# Nanobody Design Against a *Hymenobacter* STAS Domain-Containing Protein

Target, a STAS domain-containing protein from *Hymenobacter*: MNKPLTIHAGGHRGCLGLSLRGSCTTPADVAQLEQATRRLLASHPTRLWVDCQQLLEVSASGQRTLLRTESLARAAGVVCYWCGLSAHVLSQLATSGLQQLLQLRSAAEFEGPRYILPE

Starting nanobody, numbered sequentially along its chain: QVQLQESGGGLVQAGSSLRLACAATGSTSNIVVMGWYRQAPGKQRGMVAIILKGGLTAYADSVKGRFTISRDNAKNTVYLQMNSLKPEDTATYYCHAFSRKNYYSDRDYYDYWGQGTQVTVSS

In silico complex, binder last:
Amino acid sequence: MNKPLTIHAGGHRGCLGLSLRGSCTTPADVAQLEQATRRLLASHPTRLWVDCQQLLEVSASGQRTLLRTESLARAAGVVCYWCGLSAHVLSQLATSGLQQLLQLRSAAEFEGPRYILPE
Amino acid sequence: QVQLQESGGGLVQAGSSLRLACAATGSTSNIVVMGWYRQAPGKQRGMVAIILKGGLTAYADSVKGRFTISRDNAKNTVYLQMNSLKPEDTATYYCHAFSRKNYYSDRDYYDYWGQGTQVTVSS
């Protein structure tokens, strides 16, 4: 019983962000995330802030997408900060070790455009 | 410190296969991810294939279905099996490792690169 992924993107070249809400489990969810990250990385930011406060689930295919996103950003010199991941999602990422690759932050540490955040 | 040594590059005809190897030595216990990147003349270095310590993999779209990354944990070695090679796969291939000593500190993240191995695919 998974809520579809929705993505809010915002900011400008020096301060880009995504807010991920719902679940990243279906091919449509994966495609959405891939498209959003590709678009933001094309502007060549130095940092990308990812709000995950309302990210509920990440499937194995979702985890492959996160790994690909992080690796592409790294190759482009972009630092991604993953903010506010729940204990549940962190446990899902731990099965593959992906949580060790990601630069994790609390929700309060989000420094991206705040207008994209929930509430 | 981590040192990365690539091997297995060469000149081959289109349609052929090659297998690259990258052996990691030194402080290898903290390696989280290893992978292969490539750079052709005039192009930016791009991701080819990556593998986490736990076995999760990801590939660039241009190589998906043709290349397979694998890891031998006992040897701290990753392999890139490259099948159905095309002239556009011609590049210098670089091994990469990311290590993380302290989960809570940005200053304990390290990226290591090999010297590169040339792959040339003739038509």
């Amino acid at each position: 019983m998974n809520k579809p992924l929705t993505i809010h993107a915002g900011g400008h070249r020096g301060c880009l962000g995504l807010s991920l809400r719902g679940s990243c489990t279906t091919p449509a969810d994966v495609a959405q995330l891939e498209q959003a990250t590709r678009r933001l990385l094309a502007s060549h930011p130095t940092r990308l802030w990812v709000d995950c406060q309302q990210l509920l689930e990440v499937s194995a295919s979702g985890q492959r997408t996160l790994l690909r996103t992080e690796s592409l950003a790294r190759a482009a010199g972009v630092v991604c900060y993953w903010c506010g991941l729940s204990a549940h999602v962190l446990s899902q990422l731990a099965t593959s070790g992906l949580q060790q690759l990601l630069q994790l932050r609390s929700a309060a540490e989000f420094e991206g455009p705040r207008y994209i955040l929930p509430e | 410190q981590v040192q990365l040594q690539e091997s297995g590059g060469g000149l081959v005809q289109a349609g052929s296969s090659l297998r690259l190897a990258c052996a990691a030595t030194g402080s290898t216990s903290n390696i989280v991810v290893m992978g292969w990147y490539r750079q052709a003349p005039g192009k930016q270095r791009g991701m080819v294939a990556i593998i986490l310590k736990g076995g999760l993999t990801a590939y660039a779209d241009s190589v998906k279905g043709r290349f397979t990354i694998s890891r031998d944990n006992a040897k701290n070695t990753v392999y890139l099996q490259m099948n159905s090679l095309k002239p556009e796969d011609t590049a210098t291939y670089y091994c990469h490792a990311f290590s993380r000593k302290n989960y809570y500190s940005d200053r304990d993240y390290y990226d290591y690169w090999g010297q590169g191995t040339q792959v040339t695919v003739s038509s």

All structures and binding outcomes here are computed predictions, not assay results.

## 1. Y103P

Binder Y103, in CDR3, rests against target loop residue L104. The computed result of Y103P is tighter binding, and this design becomes the template for further swaps.

Proline keeps the L104 contact, adds target Q100 and forms a backbone hydrogen bond with L104. Binder G54 also gains a backbone bond to target S96. Proline's ring restricts the chain, which may hold CDR3 in a shape that pairs with the target loop.

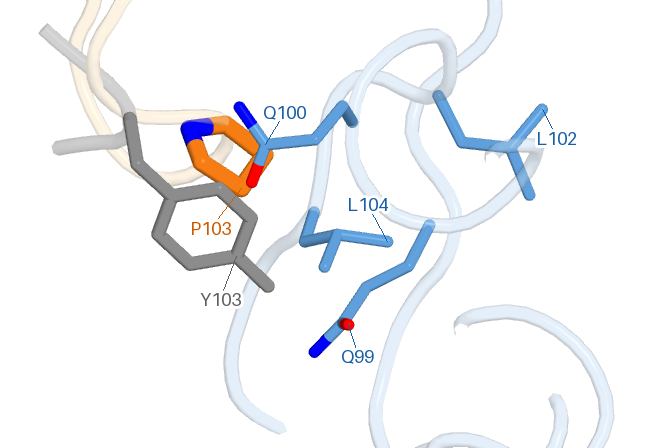
Y103P near target Q100 and L104, with the old side chain gray, the new one orange and target residues blue. Each close-up shows one of several predicted models, with close polar atoms joined by dashes; a bond that most other predictions lack is treated as absent in the text.

## 2. D106Q

In CDR3, binder D106 forms a salt bridge with target R105 and a hydrogen bond to target Q103. According to the model, D106Q probably lowers affinity.

Glutamine still touches R105 but makes neither bond, and neighbouring CDR3 residues lose hydrogen bonds to the same loop. The negative charge may anchor this whole stretch.

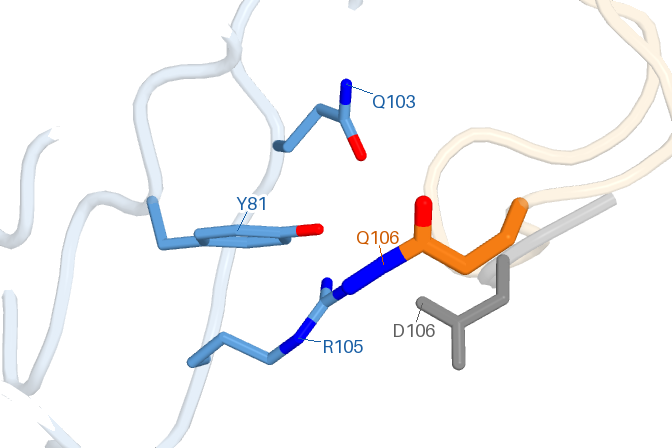
D106Q with target Y81, Q103 and R105.

## 3. R100L

Binder R100, in CDR3, hydrogen-bonds to target Q103 and the backbone of L101 and L102, while lying near the like-charged target R74. Upon R100L, the complex is predicted to form far less readily.

No reliable binding arrangement emerges. Leucine's side chain cannot donate hydrogen bonds, and their loss presumably outweighs any relief from charge repulsion.

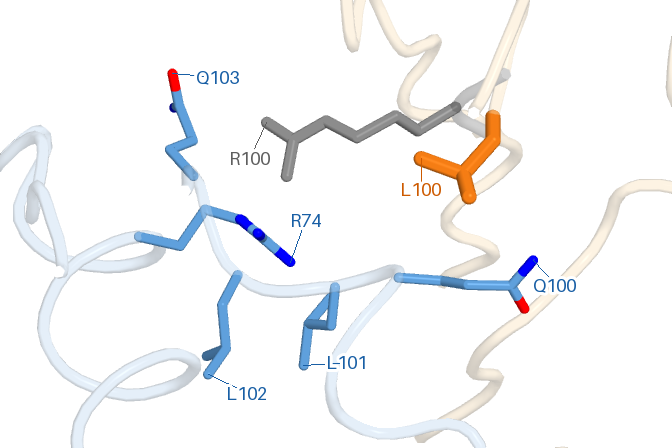
R100L with target R74 and Q100 through Q103.

## 4. N102D

Binder N102 lies in CDR3 without lasting target contact. The N102D design's predicted affinity seems about the same as the template's, and the swap is not kept.

Aspartate also stays clear of the target, so its charge probably has little to act on.

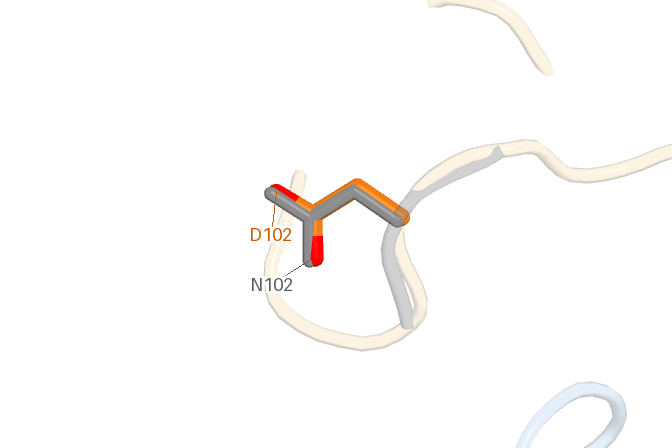
N102D, with no target residue close enough to draw.

## 5. L52R, Y104W and S105N

Binder L52, in CDR2, nestles among target L67, S96, L98 and L101. In CDR3, Y104 touches target L104 and bonds through its backbone to R105, while S105 does likewise to target Q103. Should the binder carry L52R, Y104W and S105N, its affinity is expected to fall sharply.

The model cannot place this design with confidence. Burying arginine among leucines is a plausible cause, although the CDR3 swaps may contribute.

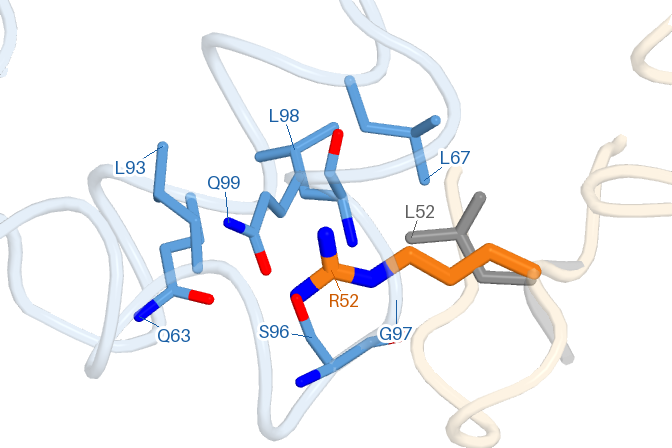
L52R laid onto the earlier design's pose, near target L67, S96 and L98.

## 6. L56F

Binder L56, in CDR2, lies against target Q63, R64, L67 and S96. With L56F, the model indicates a binder likely looser than the template.

Phenylalanine reaches target A60 but leaves L67, and the backbone bond between binder G54 and target S96 disappears. The larger ring may push CDR2 out of position.

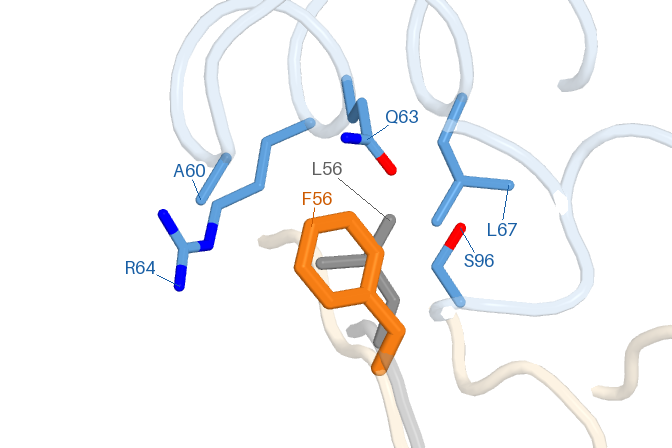
L56F with target A60, Q63, R64, L67 and S96.

## 7. I50K, Y59D and P103Y

In CDR2, binder I50 contacts target L67 and the Y59 backbone bonds to target R68, while P103 in CDR3 meets target Q100 and L104. The computation for I50K, Y59D and P103Y gives weaker binding.

Aspartate gains a salt bridge to R68, but lysine only grazes L67 and S71. Tyrosine hydrogen-bonds to Q100 and loses the pairing with L104. Reversing the helpful proline swap probably explains part of the decline, and a charge beside L67 may add to it.

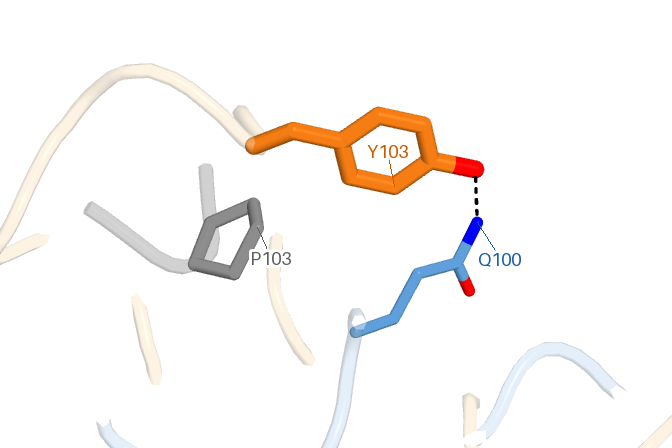
P103Y beside target Q100, with the old binder laid onto the new pose.

## 8. I50L

Binder I50 meets the target helix at L67. By the model's estimate, I50L probably leaves affinity unaltered, and the template stands.

Leucine preserves that contact, although binder L56 slips away from L67. Either branched hydrocarbon appears to suit position 50.

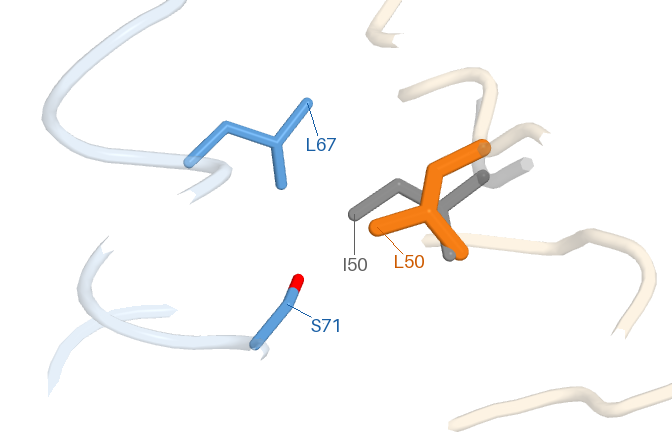
I50L with target L67 and S71.

## 9. F98S, R100T and P103W

Within CDR3, binder F98 lies against target R74 and L101, R100 bonds to target L101 through Q103, and P103 pairs with target L104. With F98S, R100T and P103W, the modelled complex forms less readily.

Serine hydrogen-bonds to R74 but leaves L101, threonine only brushes target Q100, and tryptophan finds no stable partner. Binder Y104 and S105 also lose their bonds to the target loop. CDR3 seems to loosen broadly, and no single swap can be blamed.

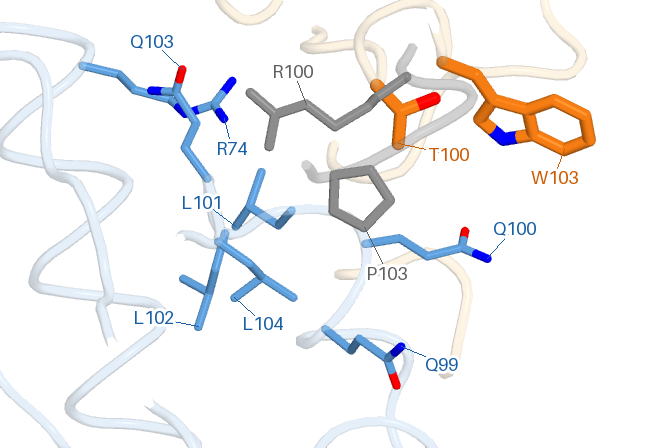
R100T and P103W with target R74 and Q99 through L104.

## 10. V33I, G55S and Y59A

Binder V33, in CDR1, touches target L101. In CDR2, G55 skims target S96 and the Y59 backbone bonds to target R68. The V33I, G55S and Y59A design appears to have lower predicted affinity than the template.

Isoleucine retains L101, alanine retains the backbone bond, and serine loses only a marginal contact. These small differences do not explain the result.

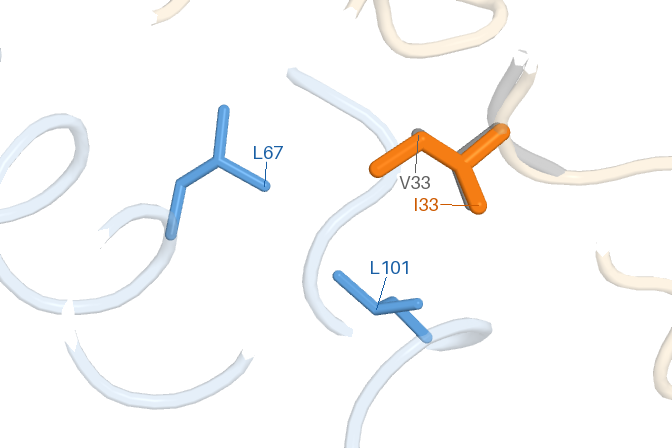
V33I with target L67 and L101.

## 11. A58V

Binder A58, in CDR2, sits against target L67. If the binder carries A58V, its affinity is predicted to rise, and this design becomes the template.

Valine spans target R64, L67 and R68. Its extra methyl groups probably fill space along the helix, where the hydrocarbon stems of the arginines offer a surface for nonpolar packing.

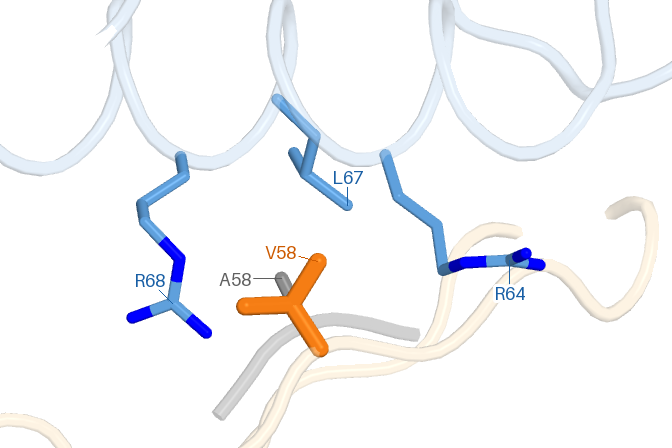
A58V with target R64, L67 and R68.

## 12. V32Q

Binder V32, in CDR1, contacts target Q100 and L101. The prediction for V32Q is a binder likely looser than the template.

Glutamine keeps Q100 but loses L101, and binder S105 loses its bond to target Q103. Leaving the hydrophobic L101 less covered may account for the decline.

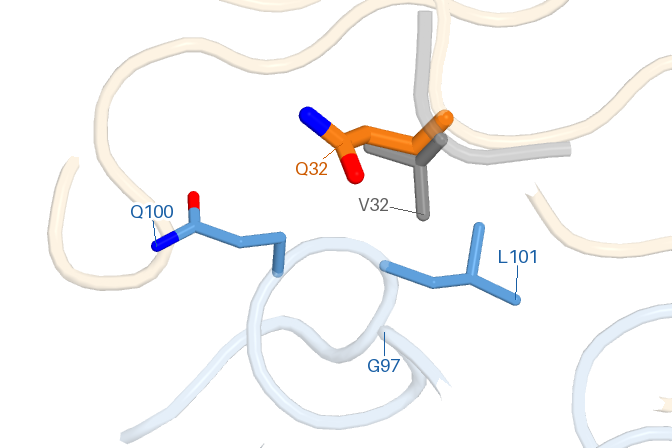
V32Q with target G97, Q100 and L101.

## 13. V32T, G54A and V58A

Binder V32 covers target Q100 and L101, while in CDR2 the G54 backbone pairs with target S96 and V58 spans target R64, L67 and R68. Weaker binding is computed for V32T, G54A and V58A together.

Threonine loses L101, A54 touches S96 without the backbone bond, and A58 no longer reaches R64. Each loss could matter, but only the valine at 58 has shown its value in isolation.

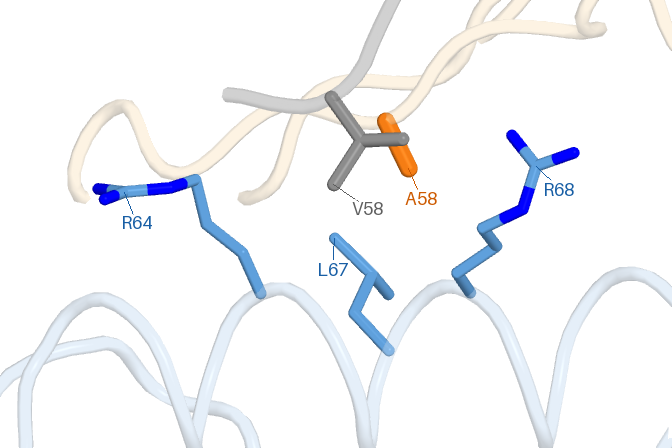
V58A with target R64, L67 and R68.

## 14. V33L, T57A and F98I

Binder V33 in CDR1 now only grazes target L101, as T57 in CDR2 does target R64, while F98 in CDR3 contacts target R74 and L101. According to the model, V33L, T57A and F98I probably boost affinity, and all are carried into the template.

Leucine settles against L101, isoleucine keeps phenylalanine's partners, and alanine remains peripheral. Binder V32 gains target G97 and binder L52 gains G97 and L101, although CDR3 loses hydrogen bonds to target Q103. A closer fit around L101 is a reasonable explanation, with the credit belonging to the set.

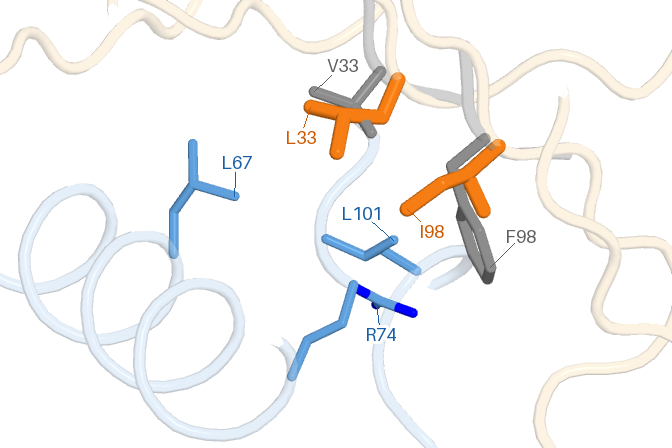
F98I and V33L with target L67, R74 and L101.

## 15. V32R

Binder V32 now touches target G97, Q100 and L101. Upon V32R, the complex is expected to form about as readily, so valine stays.

Arginine hydrogen-bonds to target Q100, while binder R100 loses its bonds to that residue. Unlike glutamine and threonine, arginine preserves the L101 contact, perhaps through its long stem, which may explain why it is tolerated.

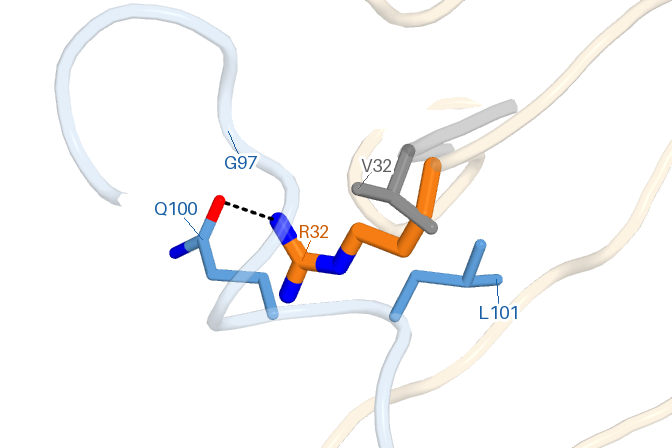
V32R with target G97, Q100 and L101.

## 16. K101M

Binder K101, in CDR3, makes only glancing contact with target Q100. Predicted affinity for K101M seems level with the template's, and the swap is set aside.

Methionine is equally peripheral, suggesting that lysine's charge contributes little. Binder R100 loses its contacts with target Q100 without evident cost.

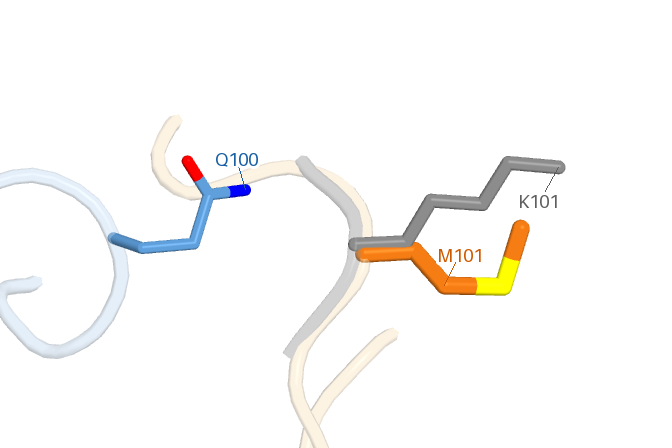
K101M beside target Q100.

## 17. L33E

Binder L33, in CDR1, rests on target L101. Should the binder carry L33E, its predicted affinity drops steeply.

No dependable complex is found. Glutamate would probably have to shed water to sit against leucine, with little to compensate its buried charge.

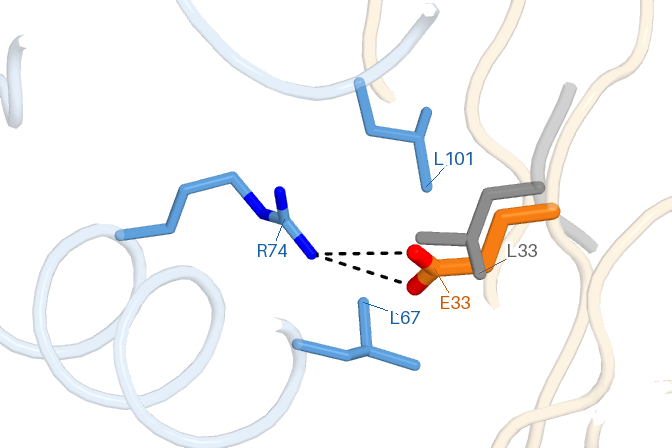
L33E with target L67, R74 and L101.

## 18. L52G, R100Y and P103I

Binder L52 fills the patch around target L67, L98 and L101, R100 bonds to the backbone of target Q100 and L101, and P103 pairs with target L104. For L52G, R100Y and P103I, the model indicates a binder likely far looser than the template.

The binder's placement is too uncertain to assign contacts. Glycine would leave a cavity, tyrosine is unlikely to reproduce arginine's bonds, and isoleucine lacks proline's constraint, but their effects cannot be separated.

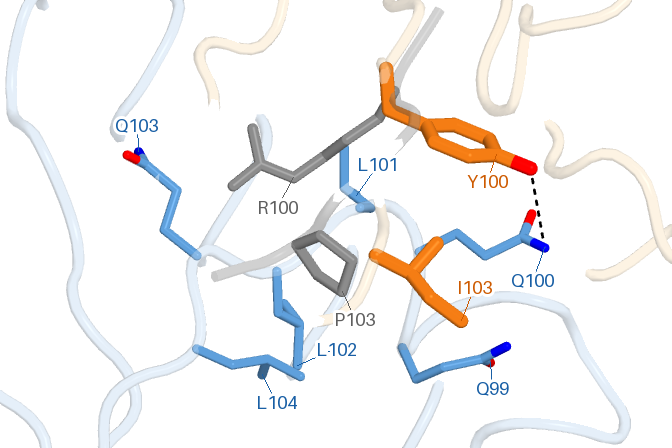
R100Y and P103I with target Q99 through L104.

## What the predictions favor

The best design is the fourteenth, carrying V33L, T57A, A58V, F98I and Y103P. Its interface is modelled with confidence, and it is predicted to bind far better than the starting nanobody.

Final sequence: QVQLQESGGGLVQAGSSLRLACAATGSTSNIVLMGWYRQAPGKQRGMVAIILKGGLAVYADSVKGRFTISRDNAKNTVYLQMNSLKPEDTATYYCHAISRKNPYSDRDYYDYWGQGTQVTVSS

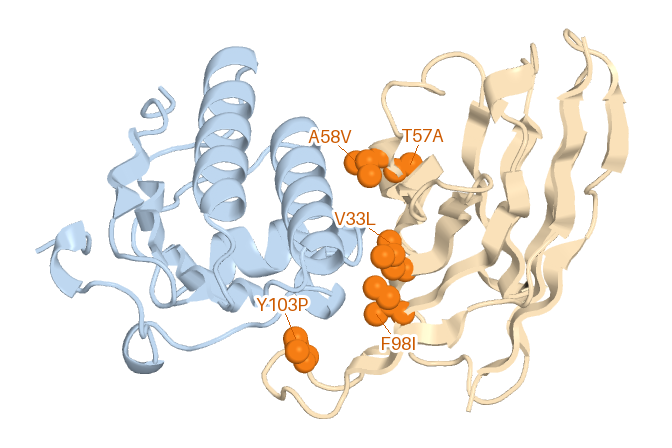
The final complex, with the target pale blue, the binder pale orange and side chains that differ from the start as orange spheres.

The predictions favor nonpolar side chains over target L67, L98 and L101: leucine at binder positions 33, 52 and 56, isoleucine or leucine at 50, valine at 58 and a hydrophobic residue such as isoleucine at 98. Position 32 appears to need contact with L101, which valine or arginine supplies. Glycine at 54 accompanies backbone pairing with target S96.

Along target Q100 through R105, they favor arginine at binder position 100 for hydrogen bonds to the backbone, proline at 103 for pairing with L104, and aspartate at 106 opposite R105. Binder positions 101 and 102 tolerate the swaps tried.

The models argue against charge in the hydrophobic centre, most clearly at binder position 33 and possibly at 50 and 52. They also disfavor a bulky ring at 56, removal of the negative charge at 106 and, in every design that tries it, replacement of the binder's R100.